# Minibinder design against a Bacillota DNA alkylation repair protein

Target, a DNA alkylation repair protein from Bacillota: MLSNEKYVDELVKVYTQPIELAYADWSKNYMRNQFEFLGIRTPLRRKRTKQFFNEFGVPAKENLESIVLALWERSEREYQKAALDLLVKVKEDLTPEDMPWLSSLIVKKSWWDTVDVLSPHIMGHLFTAYPELISQYADQWISDDNIWLQRSALLYQLYYKNKTDEERLFHYIVKRADSEEFFVQKAIGWVLREYAKTNPLAVREFVSLHELKTLSRREALKNL

Starting 63-residue minibinder: MDYEPGEEPPIRMAAEQLKFEAKKAGKTDEEAKKIVKEWFKKNGFTSPSVKKLIERYLKEIFA

Predicted complex (target, then binder):
Amino acid sequence: MLSNEKYVDELVKVYTQPIELAYADWSKNYMRNQFEFLGIRTPLRRKRTKQFFNEFGVPAKENLESIVLALWERSEREYQKAALDLLVKVKEDLTPEDMPWLSSLIVKKSWWDTVDVLSPHIMGHLFTAYPELISQYADQWISDDNIWLQRSALLYQLYYKNKTDEERLFHYIVKRADSEEFFVQKAIGWVLREYAKTNPLAVREFVSLHELKTLSRREALKNL
Amino acid sequence: MDYEPGEEPPIRMAAEQLKFEAKKAGKTDEEAKKIVKEWFKKNGFTSPSVKKLIERYLKEIFA
């Protein structure tokens, strides 16, 4: 068993062999200059990550937080993607005790690329396994000033299909329907479009009864 | 699954956000379309397949 620091060091070694500086610049520009990048194309990053996990394993549960937070603190965006790959891989081991540090990731180095994994895949899993967390976290997030918490509350049910809590979903959407924020309006449209695959009549009725921003309404009805 | 820059959903997201910002700033649809096209060109989104995706999304989001 490697120490947490050595585990991260071995990941860094794997990720930096080789890198493409021109692709790093392109990736940074694409993400609106918010993050630095190593410059690893996605198929190669995924391959390096899989090989790393095959060689070094996944961390024991007691080491998970330290390793994820260390990856999150690094400058280059690929390390946050590695942390997300790790979380997805071990999500069955996550418990309510992990919620404080997991939820902190939503508001650290936030952009749609991390939040759209954290919410529907990580929080979606945790809230299914531990429904008591919904009122403790998602109900607070929808009313928080931070738009990434709001987007996370809107999207955790994205792939619930017939397990969707429709009343809660629609209540959250009503709470944020007047938002002027692009990423909130888009999330409302996206989750309604996705839920319409399961219950198209409920979505049609909801949109007819509630005032949504143009972006949200157009996206919600796109395939209806 | 994570999307990479240059894949369809990230290109669509960037185009929609640029349109949204331009319209919030009072630009006409034609001005906003020009801003979106120029941003992709300036940032190196110039391969034939990416150009086709951008043109498809411009028709969709400005329709």
């Amino acid at each position: 068993m490697l120490s947490n620091e050595k585990y991260v060091d071995e990941l860094v070694k794997v990720y930096t062999q080789p890198i493409e500086l021109a692709y790093a610049d392109w990736s940074k520009n694409y993400m609106r200059n918010q993050f630095e990048f190593l410059g690893i194309r996605t198929p190669l990053r995924r391959k390096r990550t899989k090989q790393f996990f095959n060689e070094f394993g996944v961390p024991a549960k007691e080491n998970l937080e330290s390793i994820v937070l260390a990856l999150w603190e690094r400058s280059e965006r690929e390390y946050q993607k590695a942390a997300l790959d790790l979380l997805v891989k071990v999500k069955e081991d996550l418990t309510p005790e992990d919620m404080p540090w997991l939820s902190s990731l939503i508001v650290k180095k936030s952009w749609w690329d991390t939040v759209d994994v954290l919410s529907p895949h990580i929080m979606g899993h945790l809230f299914t396994a531990y429904p008591e967390l919904i009122s403790q976290y998602a109900d607070q997030w929808i009313s928080d000033d931070n738009i990434w918490l709001q987007r996370s509350a809107l999207l955790y049910q994205l792939y619930y299909k017939n397990k969707t809590d429709e009343e809660r979903l629609f209540h959250y959407i009503v709470k944020r329907a007047d938002s002027e924020e692009f990423f909130v309006q888009k999330a409302i449209g996206w989750v309604l479009r996705e839920y319409a695959k399961t219950n198209p009549l409920a979505v049609r009725e909801f949109v007819s009864l509630h005032e949504l921003k143009t972006l949200s309404r157009r996206e919600a009805l796109k395939n209806l | 699954m994570d999307y990479e820059p240059g894949e369809e959903p990230p290109i669509r997201m960037a185009a929609e956000q640029l349109k949204f910002e331009a319209k919030k700033a009072g630009k006409t649809d034609e001005e906003a379309k020009k801003i979106v096209k120029e941003w992709f060109k300036k940032n190196g989104f110039t391969s034939p397949s990416v150009k086709k995706l951008i043109e498809r999304y411009l028709k969709e989001i400005f329709a």

The site is largely helical. The binder's first helix lies against target Trp111, Trp112, Phe182 and Phe183, with Arg32, Lys186 and Arg218 nearby. The end of its second helix and the following loop meet target Trp26, Asn29 and Tyr30. All structures and binding effects here are computed, not measured.

Each step is compared with the working design, the best so far, which is initially the starting sequence.

## 1. E21M

Binder Glu21, in the first helix, forms a salt bridge with target Arg32. The bottom line on E21M is poorer predicted binding, so it is dropped. Methionine only grazes the arginine, and the lost charge pairing is the likely cost.

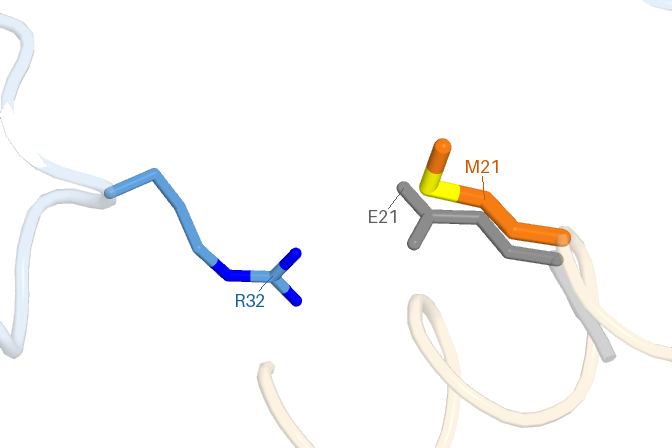
E21M beside target Arg32, with the old side chain gray, the new one orange and the target blue. Here and below, any dashes link polar atoms that lie close in one sampled model; some don't hold up in repeat predictions, and the text doesn't count them.

## 2. Y3K, L18P, F45M

Binder Tyr3 and Leu18 brush target Arg46 and Arg32 respectively, while loop residue Phe45 rests on target Trp26 and Tyr30. The set is predicted to reduce affinity and is dropped. Lys3 makes a backbone hydrogen bond to Arg46, but Met45 loses Tyr30, and binder Gln17 loses its hydrogen bond to Arg32. Proline may also distort the first helix.

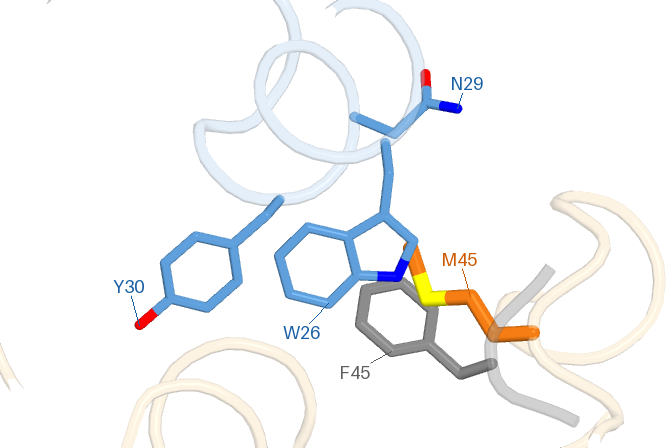
F45M with target Trp26, Asn29 and Tyr30.

## 3. M13I

Binder Met13, in the first helix, touches target Trp112 and Phe182. Modelled binding is essentially unaffected by M13I, and methionine stays. Isoleucine keeps only Trp112, suggesting some tolerance for a shorter hydrophobic side chain.

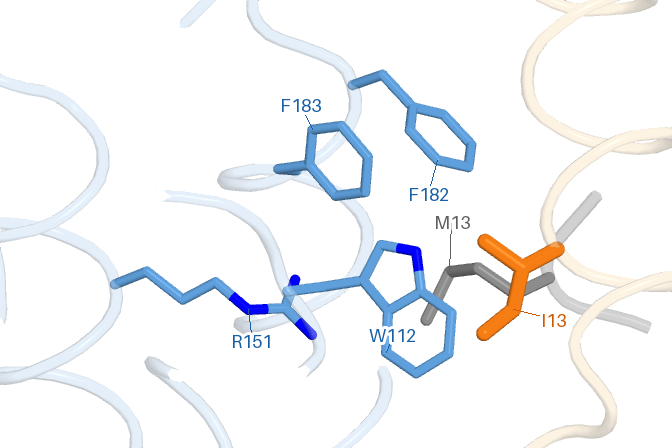
M13I with target Trp112, Arg151, Phe182 and Phe183.

## 4. F45H

Binder Phe45 offers target Trp26 and Tyr30 a purely nonpolar ring. F45H gives greatly improved predicted binding and enters the working design. Histidine retains both neighbors and hydrogen-bonds to target Asn29 and Tyr30. A compact polar ring probably suits this patch, where aromatic surfaces and polar groups mix.

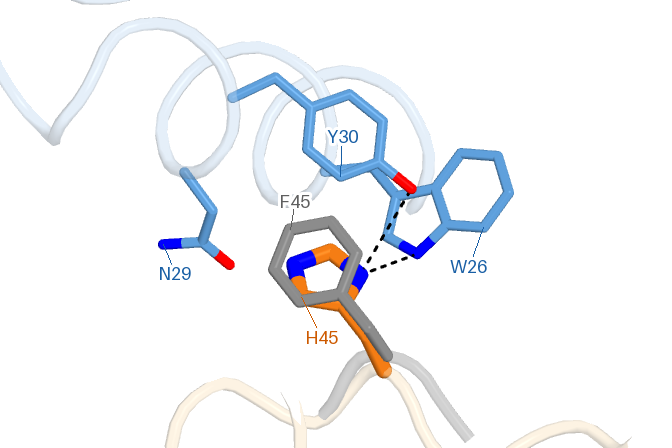
F45H with target Trp26, Asn29 and Tyr30, the old binder laid onto the new pose.

## 5. D2W, W39L, A63E

Binder Asp2 bonds to target Tyr23, Arg41 and Thr42. In the second helix, Trp39 lies against target Asn29 and Arg32, while the backbone of terminal Ala63 bonds to target Arg218. The set is roughly affinity-neutral in the model and is not kept. The binder shifts, both mutated ends let go, and Leu39 meets target Tyr30. New contacts around target Trp26 may offset the losses.

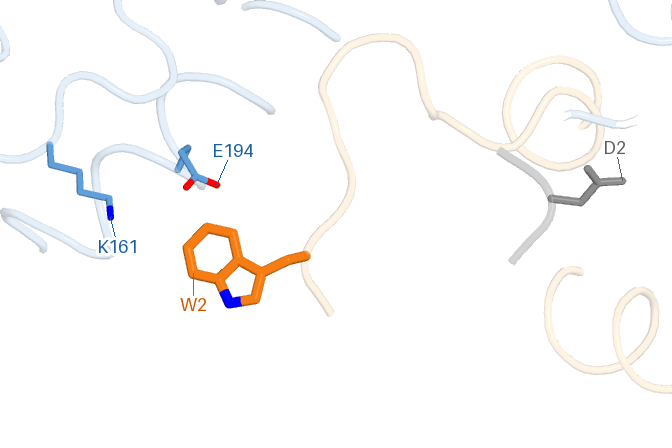
D2W with target Lys161 and Glu194, the old binder laid onto the new pose.

## 6. E7R, F20V, F62L

In the binder's first helix, Glu7 touches target Trp112, and Phe20 sits among target Glu181, Phe182, Gln185 and Leu215. Binder Phe62 skims target Arg218. Predicted binding is sharply diminished, and all three mutations are discarded. No reliable bound arrangement emerges, so contacts cannot explain the result, though valine would plausibly underfill the space around Phe20.

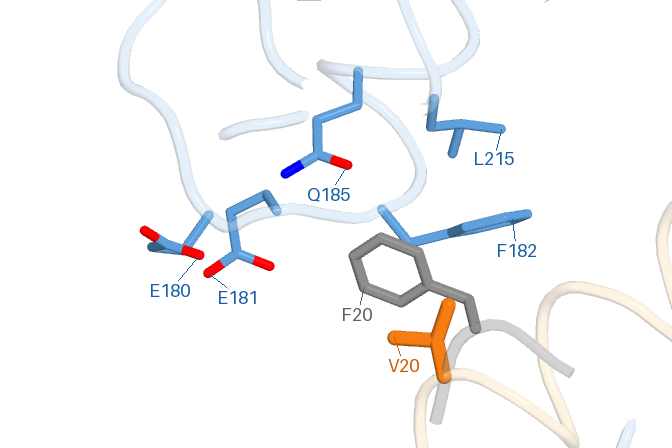
F20V with target Glu180, Glu181, Phe182, Gln185 and Leu215.

## 7. Y3F, E4F, H45Y

Binder Tyr3 grazes target Thr42, Glu4 pairs with target Arg45 and Arg46, and His45 bonds to target Asn29 and Tyr30. The result is much poorer predicted binding, and the set is dropped. The binder moves, bringing Phe3 to target Asp85 and Phe4 to target Val117. Tyr45 stays at its patch but bonds to the target backbone. Lost salt bridges or the bulkier ring could be responsible.

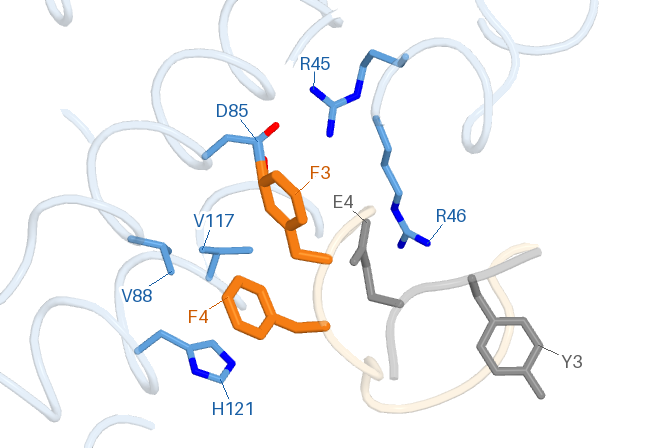
E4F and Y3F with target Arg45, Arg46, Asp85 and Val117, the old binder laid onto the new pose.

## 8. D2N, Q17R, E21D

Binder Asp2 pairs with target Arg41. Binder Gln17 and Glu21 both engage target Arg32, with Gln17 also touching target Trp111, Phe182 and Phe183. The set is predicted to reduce affinity strongly and is discarded. In a shifted pose, Asp21 keeps its salt bridge, Asn2 loses Arg41, and Arg17 puts positive charge beside Arg32. That repulsion plausibly contributes.

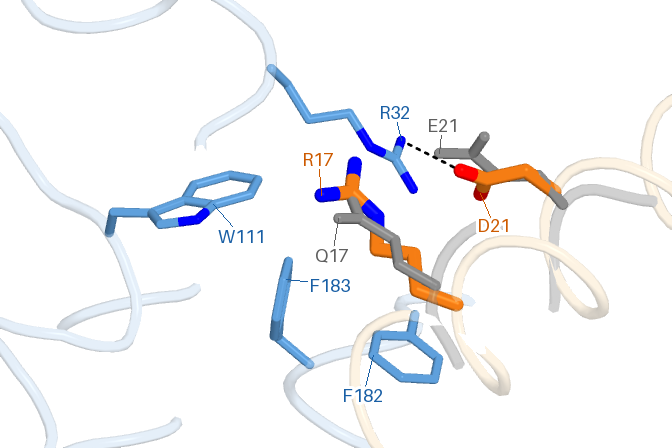
Q17R and E21D with target Arg32, Trp111, Phe182 and Phe183.

## 9. R12L, Q17M, F20Y

Binder Arg12 lies near the like charges of target Lys186 and Lys222, Gln17 bonds to target Arg32, and Phe20 reaches target Phe182 and Leu215. Computed binding is greatly diminished, so none is kept. The binder shifts, Leu12 makes no lasting contact, and Met17 loses Arg32. Tyr20 bonds to target Gln185 and the Glu180 backbone but leaves Leu215. The new bonds apparently cannot cover the losses.

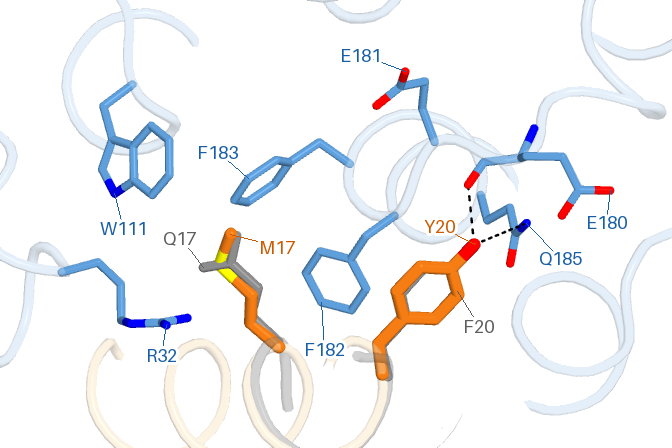
Q17M and F20Y with target Arg32, Glu180, Phe182 and Gln185.

## 10. P10F

Binder Pro10, early in the first helix, touches target Met31 and Trp112. P10F leaves predicted binding about the same, and proline stays. Phenylalanine also reaches target Tyr30 and Asp113, but binder Glu4 loses its salt bridges, so gains and losses may cancel.

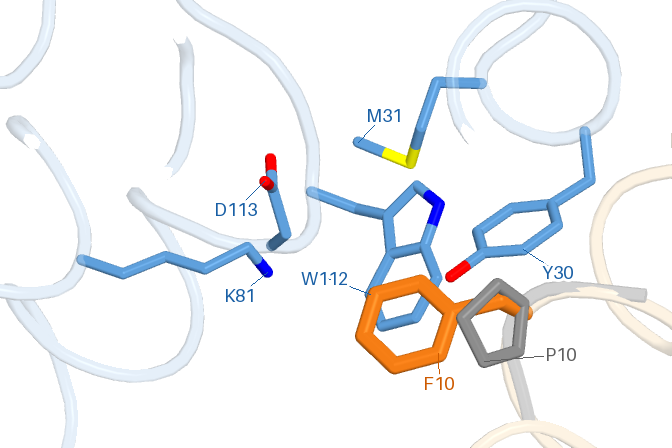
P10F with target Tyr30, Met31, Trp112 and Asp113.

## 11. F20L

Binder Phe20 nestles against target Glu181, Phe182, Gln185 and Leu215. F20L is strongly affinity-reducing in the model and is dropped. The complex can no longer be modelled reliably. Since this mutation acts alone, hydrophobicity seems insufficient here, and the broad, flat ring probably matters.

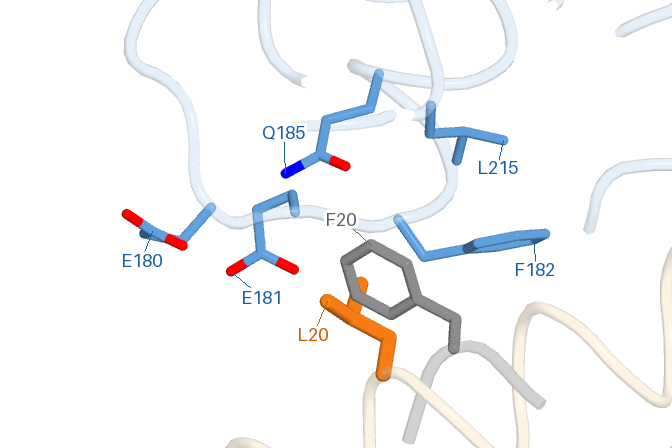
F20L with target Glu180, Glu181, Phe182, Gln185 and Leu215.

## 12. W39Y, N43G, V50T

In the binder's second helix, Trp39 touches target Asn29 and Arg32, and Asn43 bonds to Asn29. Binder Val50 brushes target Tyr30. Predicted binding is enhanced, and all three mutations join the working design. Tyr39 keeps both neighbors and adds a hydrogen bond to the Asn29 backbone, while Gly43 and Thr50 make little or no contact. That bond may help, but this step cannot assign credit.

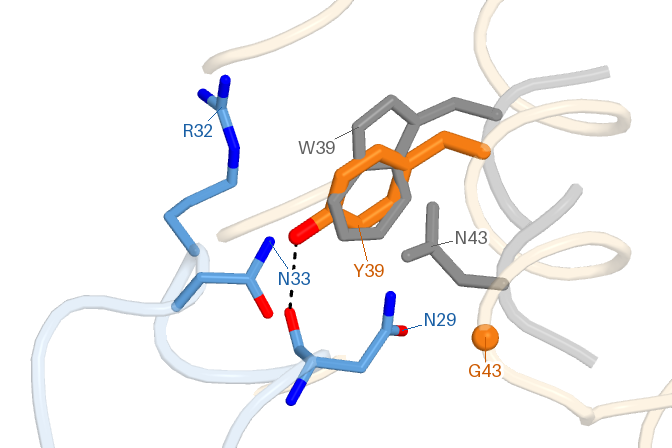
W39Y and N43G with target Asn29, Arg32 and Asn33.

## 13. Y3H, F20H, G44A

Binder loop residues Tyr3 and Gly44 skim target Thr42 and Trp26 respectively, while Phe20 contacts target Phe182, Gln185 and Leu215. The bottom line is poorer predicted binding, and the set is dropped. His20 retains only Phe182, and binder His45 loses its bond to target Asn29. The smaller, polar ring at position 20 may fit less well.

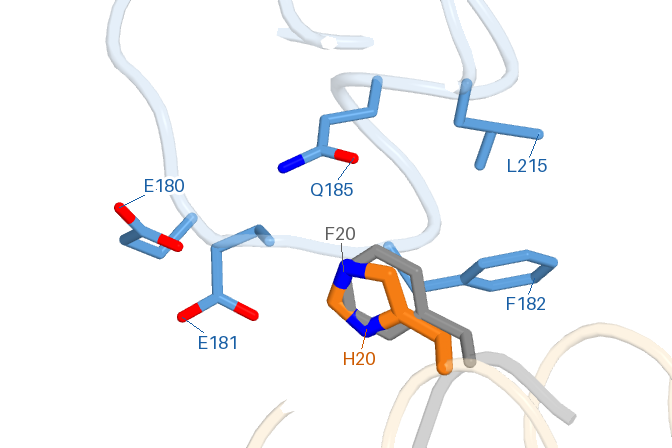
F20H with target Phe182, Gln185 and Leu215.

## 14. D2A, E7Q, F20L

Binder Asp2 bonds to target Tyr23 and Thr42, Glu7 touches target Trp112, and Phe20 spans target Phe182, Gln185 and Leu215. The set is predicted to cut affinity sharply and is discarded. The binder shifts and Gln7 bonds to target Asp116, but Ala2 loses its bonds and Leu20 holds only Phe182. Given step 11, F20L alone could explain the decline.

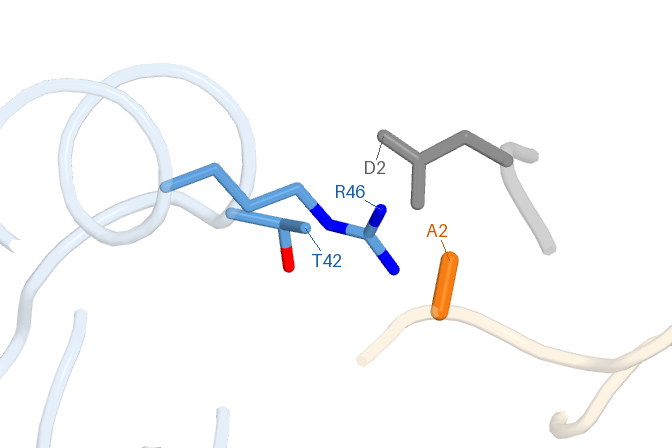
D2A with target Thr42 and Arg46, the old binder laid onto the new pose.

## 15. Q17L, L18Y, G44A

Binder Gln17 bonds to target Arg32, Leu18 leans on that arginine, and Gly44 grazes target Trp26. Modelled binding is greatly diminished, and the set is dropped. The pose changes and Ala44 loses contact. Tyr18 still touches Arg32, and Leu17 keeps its aromatic neighbors but cannot hydrogen-bond. Every replacement of Gln17 tried gives up this bond, making it a plausible cause, though never an isolated one.

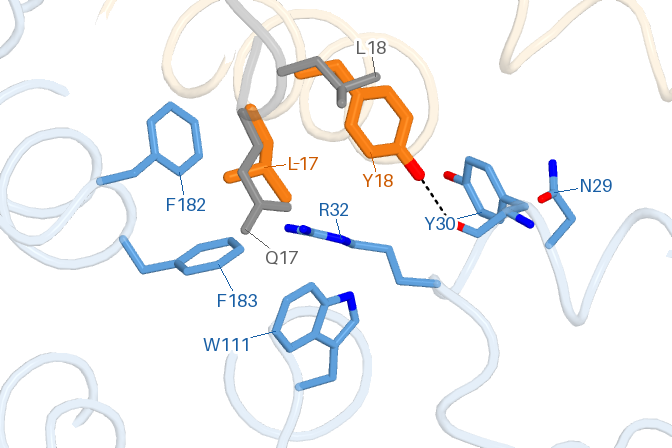
Q17L and L18Y with target Arg32, Trp111, Phe182 and Phe183.

## 16. G6D, E7D, Y57F

Binder Glu7 touches target Trp112, while neighboring Gly6 and third-helix Tyr57 have no lasting target contact. The set gives improved predicted binding and enters the working design. Asp6 forms a salt bridge with target Arg46, and Asp7 hydrogen-bonds to target Tyr23 and Tyr30. Phe57 remains off the interface. Short acidic side chains seem to suit these arginine and tyrosine partners, although binder Glu4 gives up earlier salt bridges and the individual effects are unresolved.

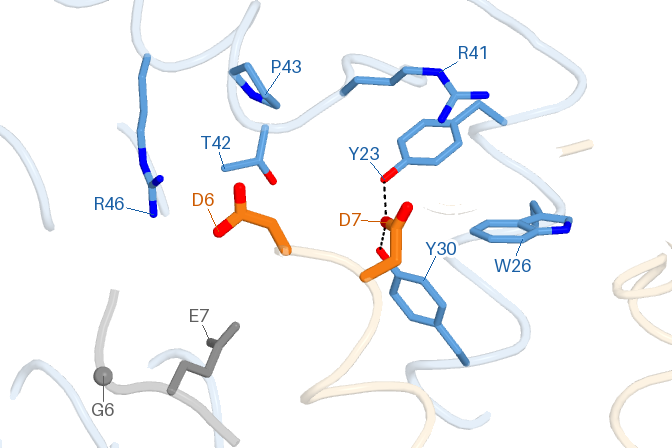
E7D and G6D with target Tyr23, Tyr30, Thr42 and Arg46, the old binder laid onto the new pose.

## 17. Y39W

Binder Tyr39 hydrogen-bonds to target Asn29 and Asn33 and lies against target Arg32. Restoring tryptophan is predicted to reduce affinity strongly, so tyrosine stays. Trp39 adds contact with target Tyr30 but makes none of those bonds, and binder Gly44 and His45 lose backbone bonds with target Trp26. Tyrosine's hydroxyl and slimmer ring probably support this local network.

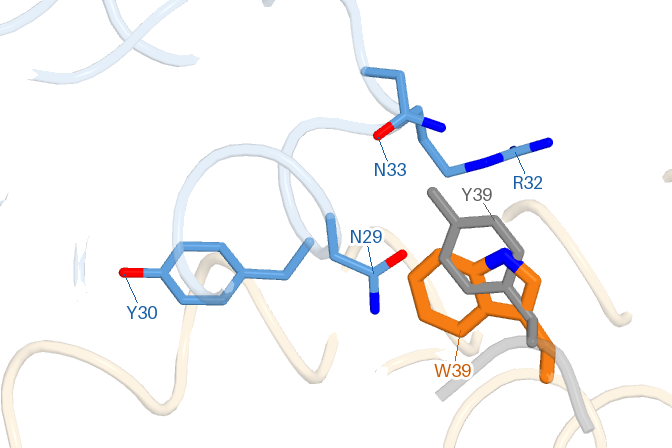
Y39W with target Asn29, Tyr30, Arg32 and Asn33.

## Final design

The best design overall comes from step 16: MDYEPDDEPPIRMAAEQLKFEAKKAGKTDEEAKKIVKEYFKKGGHTSPSTKKLIERFLKEIFA

It carries G6D, E7D, W39Y, N43G, F45H, V50T and Y57F. Its interface is modelled with confidence, and its predicted binding is far better than the starting design's.

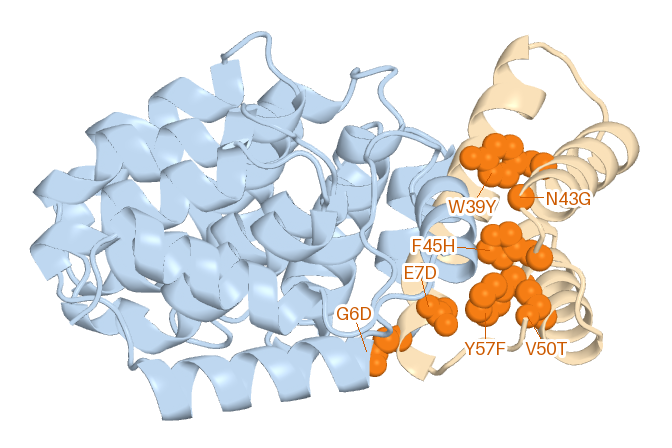
The final complex, with the target pale blue, the binder pale orange and side chains that differ from the start as orange spheres.

## What this target wants

The predictions favor a nonpolar aromatic anchor, binder Phe20, against target Phe182, Gln185 and Leu215. Around target Trp26, Asn29 and Tyr30, they favor rings that also hydrogen-bond, specifically binder His45 and Tyr39. Target Arg32 appears best served by an acid at binder position 21 and, less certainly, glutamine at 17. Aspartates at binder positions 6 and 7, tested only together and alongside Y57F, appear to suit target Arg46, Tyr23 and Tyr30. Binder positions 10 and 13, facing target Trp112, each tolerate the hydrophobic alternative tried.

The predictions argue against leucine at binder position 20, tryptophan at 39 and loss of the charge at 21. Combined mutations also caution against other replacements of Phe20, positive charge beside target Arg32 and proline in the middle of the binder's first helix.